Engineer: The target is a DUF1488 domain-containing protein from Pandoraea: MQIEFPDHRPVFNYEDLTIEFAVVVNGRPIDCAVSAEALEDHFGAHSARADDLLHAFEHGRTDIEALTKQYLSMGLSGPVLLRSGHFRWVREAKRQEARR

The starting antibody Fv, numbered sequentially along each chain, is: VH: QVQLVQSGAEVKKPGSSVKVSCKASGGSFSEHGFSWVRQAPGQGLEYLGWILAEYNYTKYNEKFKGRVTITADKSTSTAYMELSSLRSEDTAVYYCARSLGIWFSGFGSLDYWGQGTMVTVSS VL: DVVMTQSPLSLPVTLGQPASISCRSSQSVLLYAGESPIYWFQQRPGQSPRRLIYKHKPSRSGVPDRFSGSGSGTDFTLKISRVEAEDVGVYYCMQKDDDMVTFGQGTKLEIK

Here is the predicted structure of the unmutated complex.
């Protein structure tokens, strides 16, 4: 499975309050998004304004892309929407690993 | 305010081409896709294709493949649709509409529409 | 290729009464965030279409809350809780897949 993140500008979706970003799996584009709530909770967005969400997304892009790759690698297909709970789970797993 | 303003009505002969423009204002042109939809008199809506303006990435309805060309000019915030080899059944109102999102699935698709452009193809 | 089939094609309604328009897809519509991304458009006489419904809920701007969408799988419904005179026009359902957009054939709503 070949997963790539093209260097495309993320886009604010005002209907869903999400930031959409580009992912390509085996040469096929997959729709991916991260919620405004997740960006506020985990990546420092000060509000649900487009500028704040876009800045927070770029700050957290590496972590957002890594989680997306994990989801797709689990054999999940189709659209991916990352919410605050997905990032809480990742942080909790890292805390448990560090305690070992 | 997002606004899409299309070029004026056209009368064309069979076998010729038409190019319709769609000027966008009140939003970020390069961060959106633009779709073209037509409506023959008394008929329903028929999708032609779309362009993602930033990257000139296009998708076309297979029914029109080879006859339709969609382009964008970022410097004027204008999308274009050209239909070639015109036939009488191409007589329709042609609409542009804005799509949200980066990829084809665009989760806010067709949120703003132009006023339409009547294209009449007659001998 | 997905085909979207609307019924009825003509819908006369008494003012103030509810109206319901059905849309059926030939294939299951792909879910996004647990919701089918079905769109509904209204075209008033002599006007461009406008979007009413995005993912079974009114668009964020300018759409009265008397419009609602529902459904899943292959069967989708637009409901108008109380029809008003301004609701006269043609209603289209629409779906998107990876490759293309497909409209239903339209339902003409008239006041009887």
């Amino acid at each position: 499975m070949q997963i790539e993140f093209p260097d495309h500008r993320p886009v604010f979706n005002y209907e869903d309050l999400t930031i959409e970003f580009a992912v390509v799996v085996n040469g096929r584009p997959i729709d991916c998004a991260v919620s405004a709530e997740a960006l506020e909770d985990h990546f420092g967005a000060h509000s649900a304004r487009a500028d704040d969400l876009l800045h927070a997304f770029e700050h957290g892009r590496t972590d957002i892309e890594a989680l997306t790759k994990q989801y797709l690698s689990m054999g999940l297909s189709g659209p991916v929407l990352l919410r605050s709970g997905h990032f809480r789970w990742v942080r909790e797993a890292k805390r448990q690993e560090a305690r070992r | 305010q997002v606004q899409l303003v299309q070029s004026g009505a056209e009368v064309k002969k069979p076998g010729s081409s038409v190019k319709v423009s769609c000027k966008a204002s009140g939003g970020s042109f390069s961060e959106h896709g633009f779709s073209w939809v037509r409506q023959a008199p008394g008929q329903g809506l028929e999708y032609l294709g779309w362009i993602l303006a930033e990257y000139n990435y296009t998708k076309y309805n297979e029914k029109f493949k080879g006859r339709v060309t969609i382009t964008a000019d970022k410097s004027t915030s204008t999308a274009y649709m050209e239909l070639s080899s015109l036939r009488s059944e191409d007589t329709a109102v042609y609409y542009c509409a804005r799509s949200l999102g980066i990829w084809f699935s665009g989760f806010g698709s067709l949120d703003y529409w132009g006023q339409g452009t009547m294209v009449t193809v007659s001998s | 290729d997905v085909v979207m089939t609307q019924s009825p094609l003509s819908l006369p309604v008494t003012l103030g009464q509810p109206a319901s328009i059905s849309c059926r897809s030939s294939q299951s519509v792909l879910l996004y965030a647990g919701e089918s991304p079905i769109y509904w458009f209204q075209q008033r006489p002599g006007q461009s279409p406008r979007r009413l419904i995005y993912k079974h809920k009114p668009s964020r701007s300018g759409v009265p809350d008397r419009f609602s969408g529902s459904g899943s799988g292959t069967d989708f419904t637009l409901k108008i809780s109380r029809v008003e005179a301004e609701d006269v026009g043609v209603y289209y359902c629409m779906q998107k897949d990876d490759d293309m957009v497909t409209f239903g054939q339209g339902t003409k709503l008239e006041i009887k």

Analyst: Every structure here is predicted, and every binding outcome is inferred from those models rather than measured.

Engineer: Does affinity improve with heavy-chain S to G at position 99, G to P at 101 and W to G at 103?

Analyst: No, predicted affinity drops, so the starting design remains the current lead. Heavy-chain W103 rests against target H8, A22 and P29, and glycine removes that broad ring. The other two positions contribute little contact but may shape the loop. The variant has no reliable pose, so the cause is uncertain.

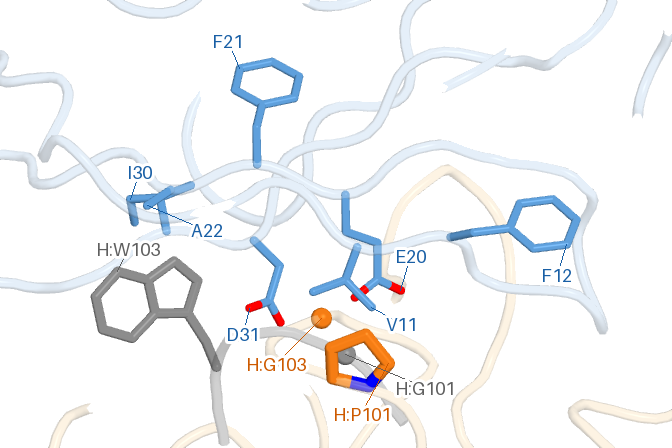
Heavy-chain W to G at 103 and G to P at 101 are overlaid on the earlier pose, with old side chains gray, new ones orange and target residues, including E20 and A22, blue. Here and below, any dashes link polar atoms that lie close in one sampled model; the text counts only contacts that most of the models share.

Engineer: How does the favourability of binding respond to heavy-chain W to T at position 103 and D to A at 111, with light-chain Y to F at 32?

Analyst: It is predicted to stay about the same, and the current lead stands. In a shifted pose, heavy-chain T103 hydrogen-bonds to target D31, while heavy-chain A111 gives up the bond to target Y14. The light-chain ring moves from target P79 and L81 to Y71 and L76. These gains may offset the losses.

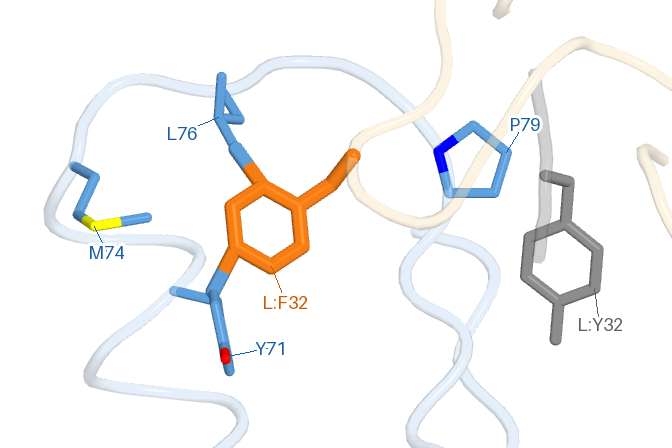
Light-chain Y to F at 32 appears near target Y71, L76 and P79, with the old binder overlaid on the new pose.

Engineer: Would you expect weaker binding from heavy-chain E to M at position 54 and G to L at 101, plus light-chain K to R at 55?

Analyst: Yes, weaker binding is expected. In the current lead, light-chain K55 forms a salt bridge with target D16, and heavy-chain G101 grazes target V11 and E20. Leucine might crowd that spot, but there is no dependable pose to check this against.

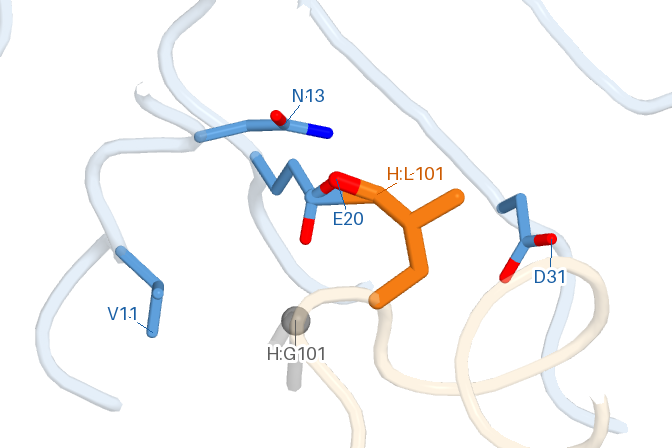
Heavy-chain G to L at 101 is shown with target V11, N13, E20 and D31.

Engineer: Does heavy-chain E to D at position 31 improve complementarity?

Analyst: Yes, modelled binding improves, and this becomes the current lead. The shorter acid in CDR-H1 keeps the salt bridge to target R9 and now meets target V11. Heavy-chain S30 gains a backbone hydrogen bond to target R9, and heavy-chain W103 reaches target V24 and the I30 backbone. Holding the same charge on a shorter side chain seems to let the loops settle closer.

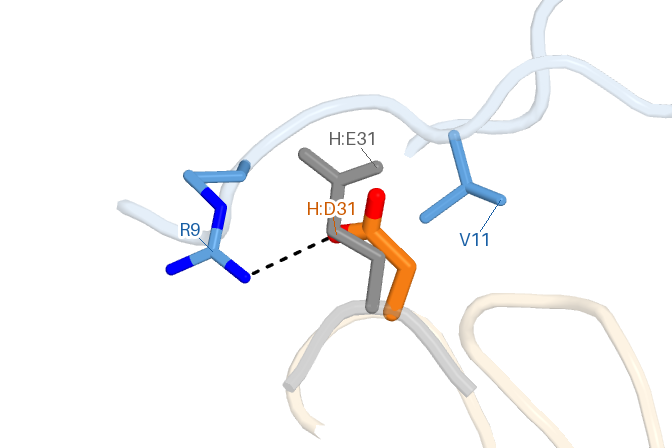
Heavy-chain E to D at 31 sits beside target R9 and V11.

Engineer: Is affinity improved by heavy-chain L to P at position 100 and I to G at 102, with light-chain R to D at 60?

Analyst: No, predicted affinity falls sharply. Heavy-chain L100 and I102, in CDR-H3, cover target residues including V11, Y14 and F21, and the isoleucine's backbone bonds to target E20. Both positions disengage as the pose shifts. The new light-chain acid may also be unwelcome near target E15.

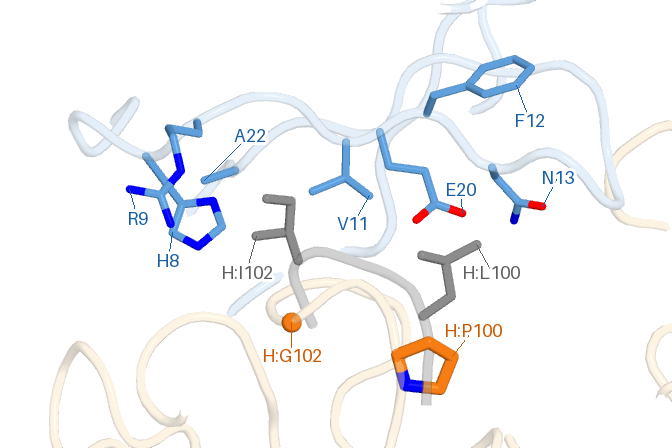
Heavy-chain I to G at 102 and L to P at 100 appear with target V11, N13, E20 and A22.

Engineer: What happens to favourability with heavy-chain Y to T at position 55, plus light-chain Y to F at 32 and Y to N at 54?

Analyst: It goes down in the prediction. Heavy-chain T55 only brushes target H8 and lacks tyrosine's bond to the target R9 backbone. Light-chain F32 keeps target P79 but loses L81, and light-chain N54 bonds to target E15 but lets go of D16. Several small losses probably add up.

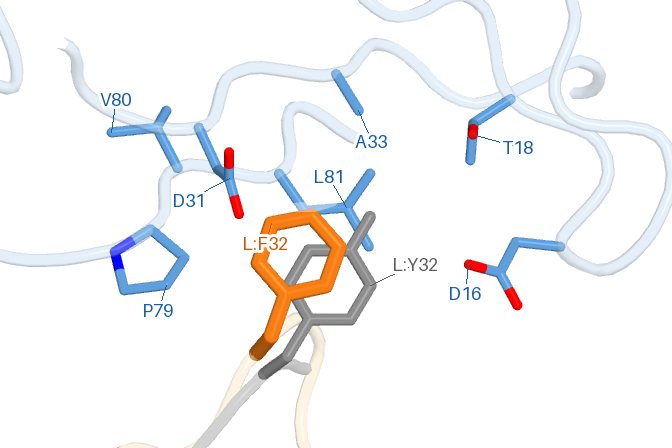
Light-chain Y to F at 32 is drawn near target P79, V80 and L81.

Engineer: Should binding weaken with heavy-chain S to K at position 105, and light-chain Y to I at 32 and R to V at 60?

Analyst: Yes, much weaker binding is anticipated. Heavy-chain S105 hydrogen-bonds to target D31 and nestles against it. Lysine might seem a natural partner for that acid, yet it makes only a backbone bond in the shifted pose. Light-chain I32 also loses most of tyrosine's contact with target P79 and L81.

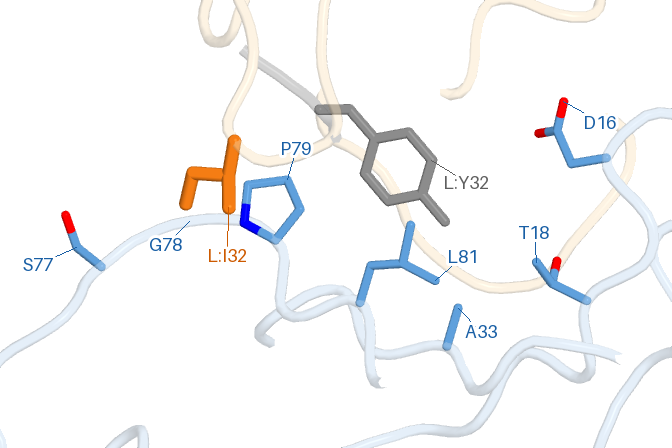
Light-chain Y to I at 32 is shown with target S77, P79 and L81.

Engineer: Is the fit better with heavy-chain Y to L at position 55 and G to F at 101, plus light-chain S to T at 59?

Analyst: No, computed binding worsens. Heavy-chain L55 trades target H8 and R9 for P6 and P29, while heavy-chain F101 finds target H8 and A22. The rearrangement separates heavy-chain L100 from target Y14 and puts heavy-chain K59 near target R28, another positive charge. Those costs may outweigh the new nonpolar contacts.

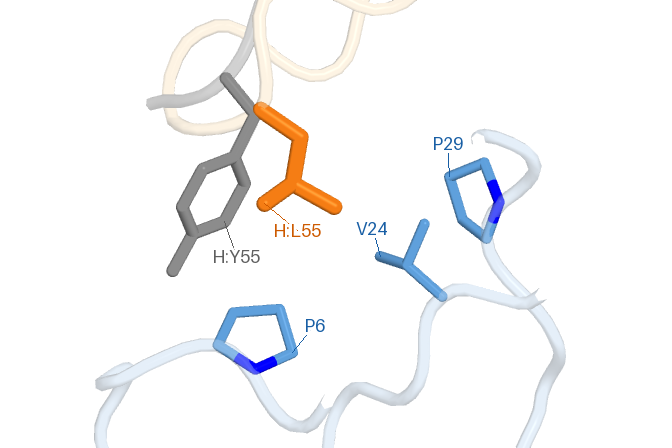
Heavy-chain Y to L at 55 appears near target P6, V24 and P29, with the old binder overlaid on the new pose.

Engineer: Does affinity rise with heavy-chain E to R at position 54, Y to F at 55 and F to I at 104?

Analyst: Yes, predicted affinity improves, and all three replacements enter the current lead. As the pose shifts, heavy-chain R54 in CDR-H2 takes over tyrosine's contacts with target H8 and the R9 backbone, and heavy-chain F55 settles on target A22. Heavy-chain I104 touches target P29 and bonds through its backbone to target D31, whereas phenylalanine had no lasting partner. Engaging all three positions plausibly helps, though none earns the credit alone.

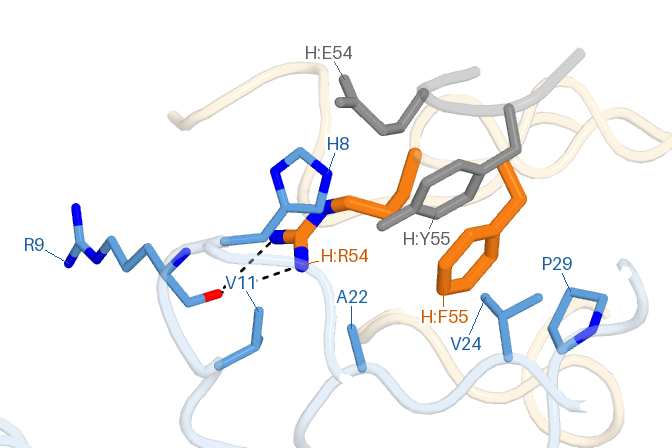
Heavy-chain E to R at 54 and Y to F at 55 appear near target H8, R9 and A22, with the old binder overlaid on the new pose.

Engineer: How is favourability affected by heavy-chain W to G at position 103 alone?

Analyst: It is predicted to go down. The tryptophan lies across target E20, D31, C32 and A33 and hydrogen-bonds to the target C32 backbone. Glycine keeps only the backbone bond to target E20, and heavy-chain I104 loses target P29. This suggests that the ring itself matters and also supports its neighbour.

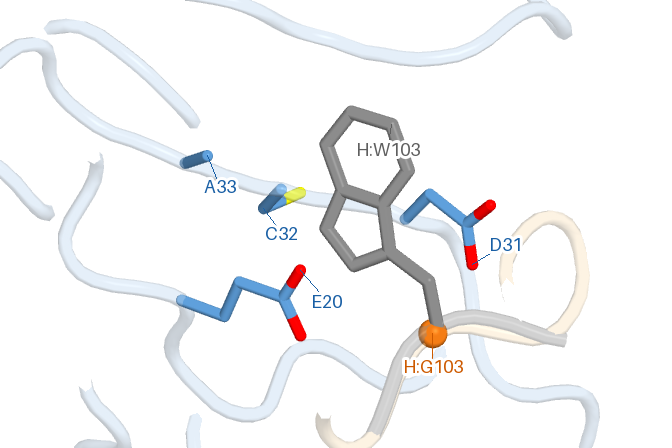
Heavy-chain W to G at 103 is shown against target E20, D31, C32 and A33.

Engineer: Would you anticipate poorer binding with heavy-chain D to F at position 111?

Analyst: Yes, far poorer binding is anticipated. Aspartate only skims target Y14 here, and phenylalanine only skims target E15, so local contacts explain little. The pose moves, and heavy-chain D31, R54 and L100 all lose contacts. The bulky ring may disturb the base of CDR-H3.

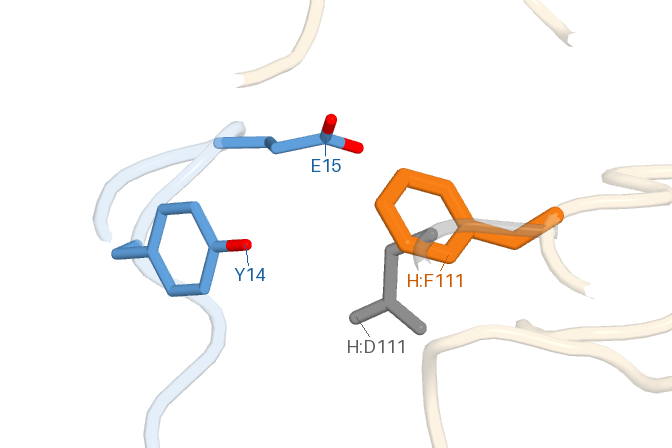
Heavy-chain D to F at 111 lies near target Y14 and E15.

Engineer: Does complementarity improve with heavy-chain L to P at position 100, plus light-chain Y to H at 32 and S to T at 61?

Analyst: Yes, modelled binding improves, making this the current lead. Leucine meets target N13 and Y14, whereas proline meets target Y14 and E15. Neither new light-chain residue holds a contact, but heavy-chain W103 picks up target P79, which light-chain Y32 had covered. Proline may stiffen the loop usefully, though its effect is not isolated. It also featured in a much poorer variant lacking heavy-chain I102, so context probably matters.

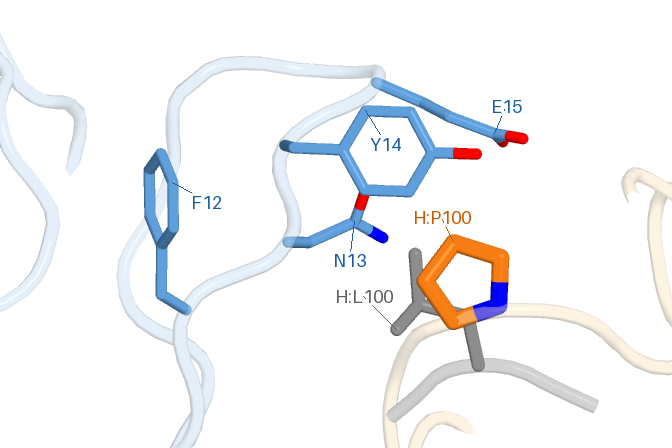
Heavy-chain L to P at 100 is drawn with target F12, N13, Y14 and E15.

Engineer: Do heavy-chain R to S at position 54 and I to L at 104, with light-chain Y to K at 54, improve affinity?

Analyst: No, predicted affinity drops steeply. Serine forfeits arginine's salt bridge to target D7 and its bond to the target R9 backbone. Leucine loses isoleucine's hold on target P29 and D31. Light-chain K54 forms salt bridges with target E15 and D16 in the altered pose, but these apparently cannot compensate.

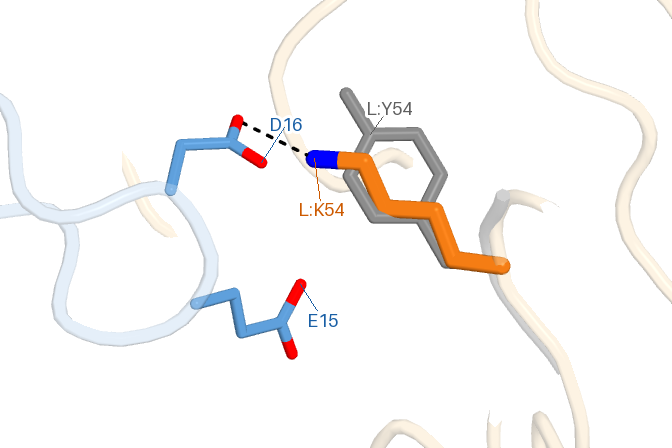
Light-chain Y to K at 54 appears beside target E15 and D16, with the old binder overlaid on the new pose.

Engineer: How does favourability change with heavy-chain P to L at position 100, I to M at 102 and D to A at 111?

Analyst: Computed favourability goes down a long way. Leucine and methionine both stay engaged, but alanine drops the hydrogen bond to target Y14. The pose shifts, breaking the bonds from heavy-chain W103 to target E20 and C32, and from heavy-chain R54 to target R9. Nonpolar contact seems a poor substitute for that alignment.

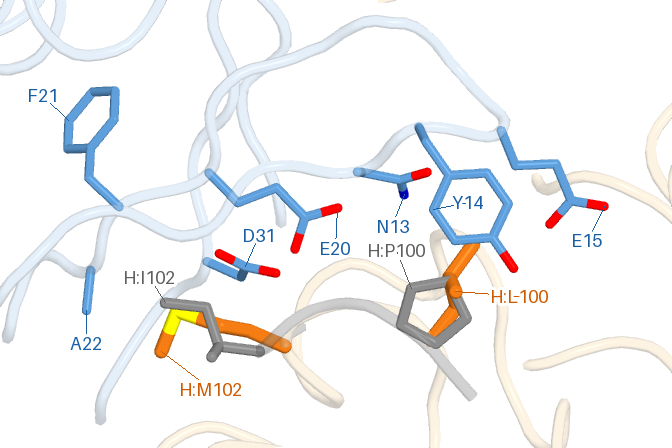
Heavy-chain I to M at 102 and P to L at 100 are shown with target Y14, E20, F21 and A22.

Engineer: Is weaker binding likely with heavy-chain P to A at position 100 and S to W at 105, plus light-chain Y to I at 54?

Analyst: Yes, much weaker binding is expected. Heavy-chain W105 leans on target D31 and P79 but lacks serine's hydrogen bonds. Alanine loses target E15, and light-chain I54 loses both target E15 and D16. Heavy-chain W103 also sheds hydrogen bonds as the pose moves, suggesting a broad loss of polar pairing.

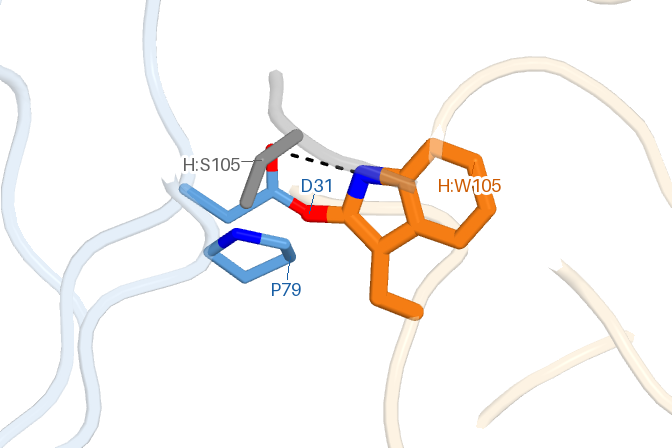
Heavy-chain S to W at 105 appears near target D31 and P79, with the old binder overlaid on the new pose.

Engineer: Does the interface fit better with heavy-chain P to H at position 100, S to H at 105 and Y to V at 112?

Analyst: No, predicted binding worsens. Heavy-chain H105 preserves the hydrogen bonds to target D31. Heavy-chain H100, however, leaves target Y14 and E15 for V11 and the F12 backbone, and valine loses a faint contact with target Y14. Less contact around that tyrosine, or a looser loop, could be responsible.

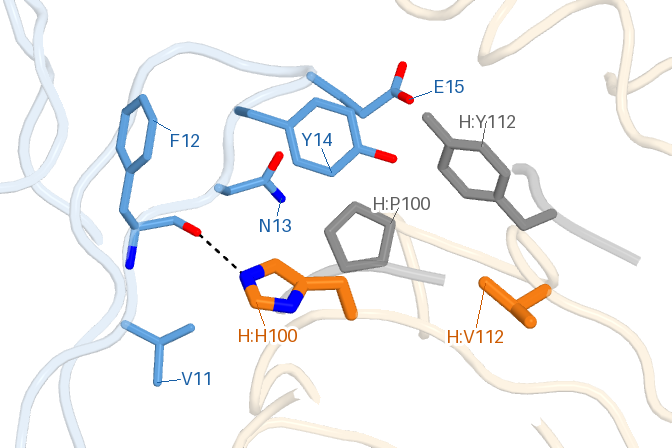
Heavy-chain P to H at 100 and Y to V at 112 are drawn with target V11 through E15.

Engineer: Which design comes out best overall?

Analyst: The current lead, carrying heavy-chain D31, R54, F55, P100 and I104 with light-chain H32 and T61. It is predicted to bind far better than the start, with moderate confidence in its interface: VH: QVQLVQSGAEVKKPGSSVKVSCKASGGSFSDHGFSWVRQAPGQGLEYLGWILARFNYTKYNEKFKGRVTITADKSTSTAYMELSSLRSEDTAVYYCARSPGIWISGFGSLDYWGQGTMVTVSS VL: DVVMTQSPLSLPVTLGQPASISCRSSQSVLLHAGESPIYWFQQRPGQSPRRLIYKHKPSRTGVPDRFSGSGSGTDFTLKISRVEAEDVGVYYCMQKDDDMVTFGQGTKLEIK

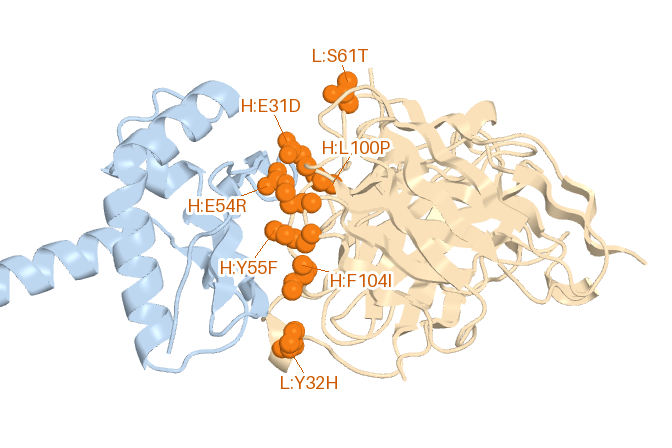
The whole final complex shows the target in pale blue and the binder in pale orange, with side chains changed from the start as orange spheres.

Engineer: What does this target want from a binder?

Analyst: The predictions favour a CDR-H3 that hydrogen-bonds through its backbone to target strand residues E20 and D31. That loop carries branched nonpolar side chains at heavy-chain 102 and 104, tryptophan at 103 and a small polar residue at 105, with proline at 100 against target Y14 and E15.

Around it, they favour matched charges: a short acid at heavy-chain 31 for target R9, arginine at heavy-chain 54 for target D7, and light-chain R51 and K55 for target E15 and D16, supported by light-chain Y54. Heavy-chain F55 covers target A22, and heavy-chain D111 bonds to target Y14.

Single replacements support aspartate over glutamate at heavy-chain 31 and argue against glycine at 103 or phenylalanine at 111. The other preferences are less certain, but the predictions suggest avoiding bulk at heavy-chain 101, stripping the side chain from 102, or gaining contacts at the expense of the loop's hydrogen bonds.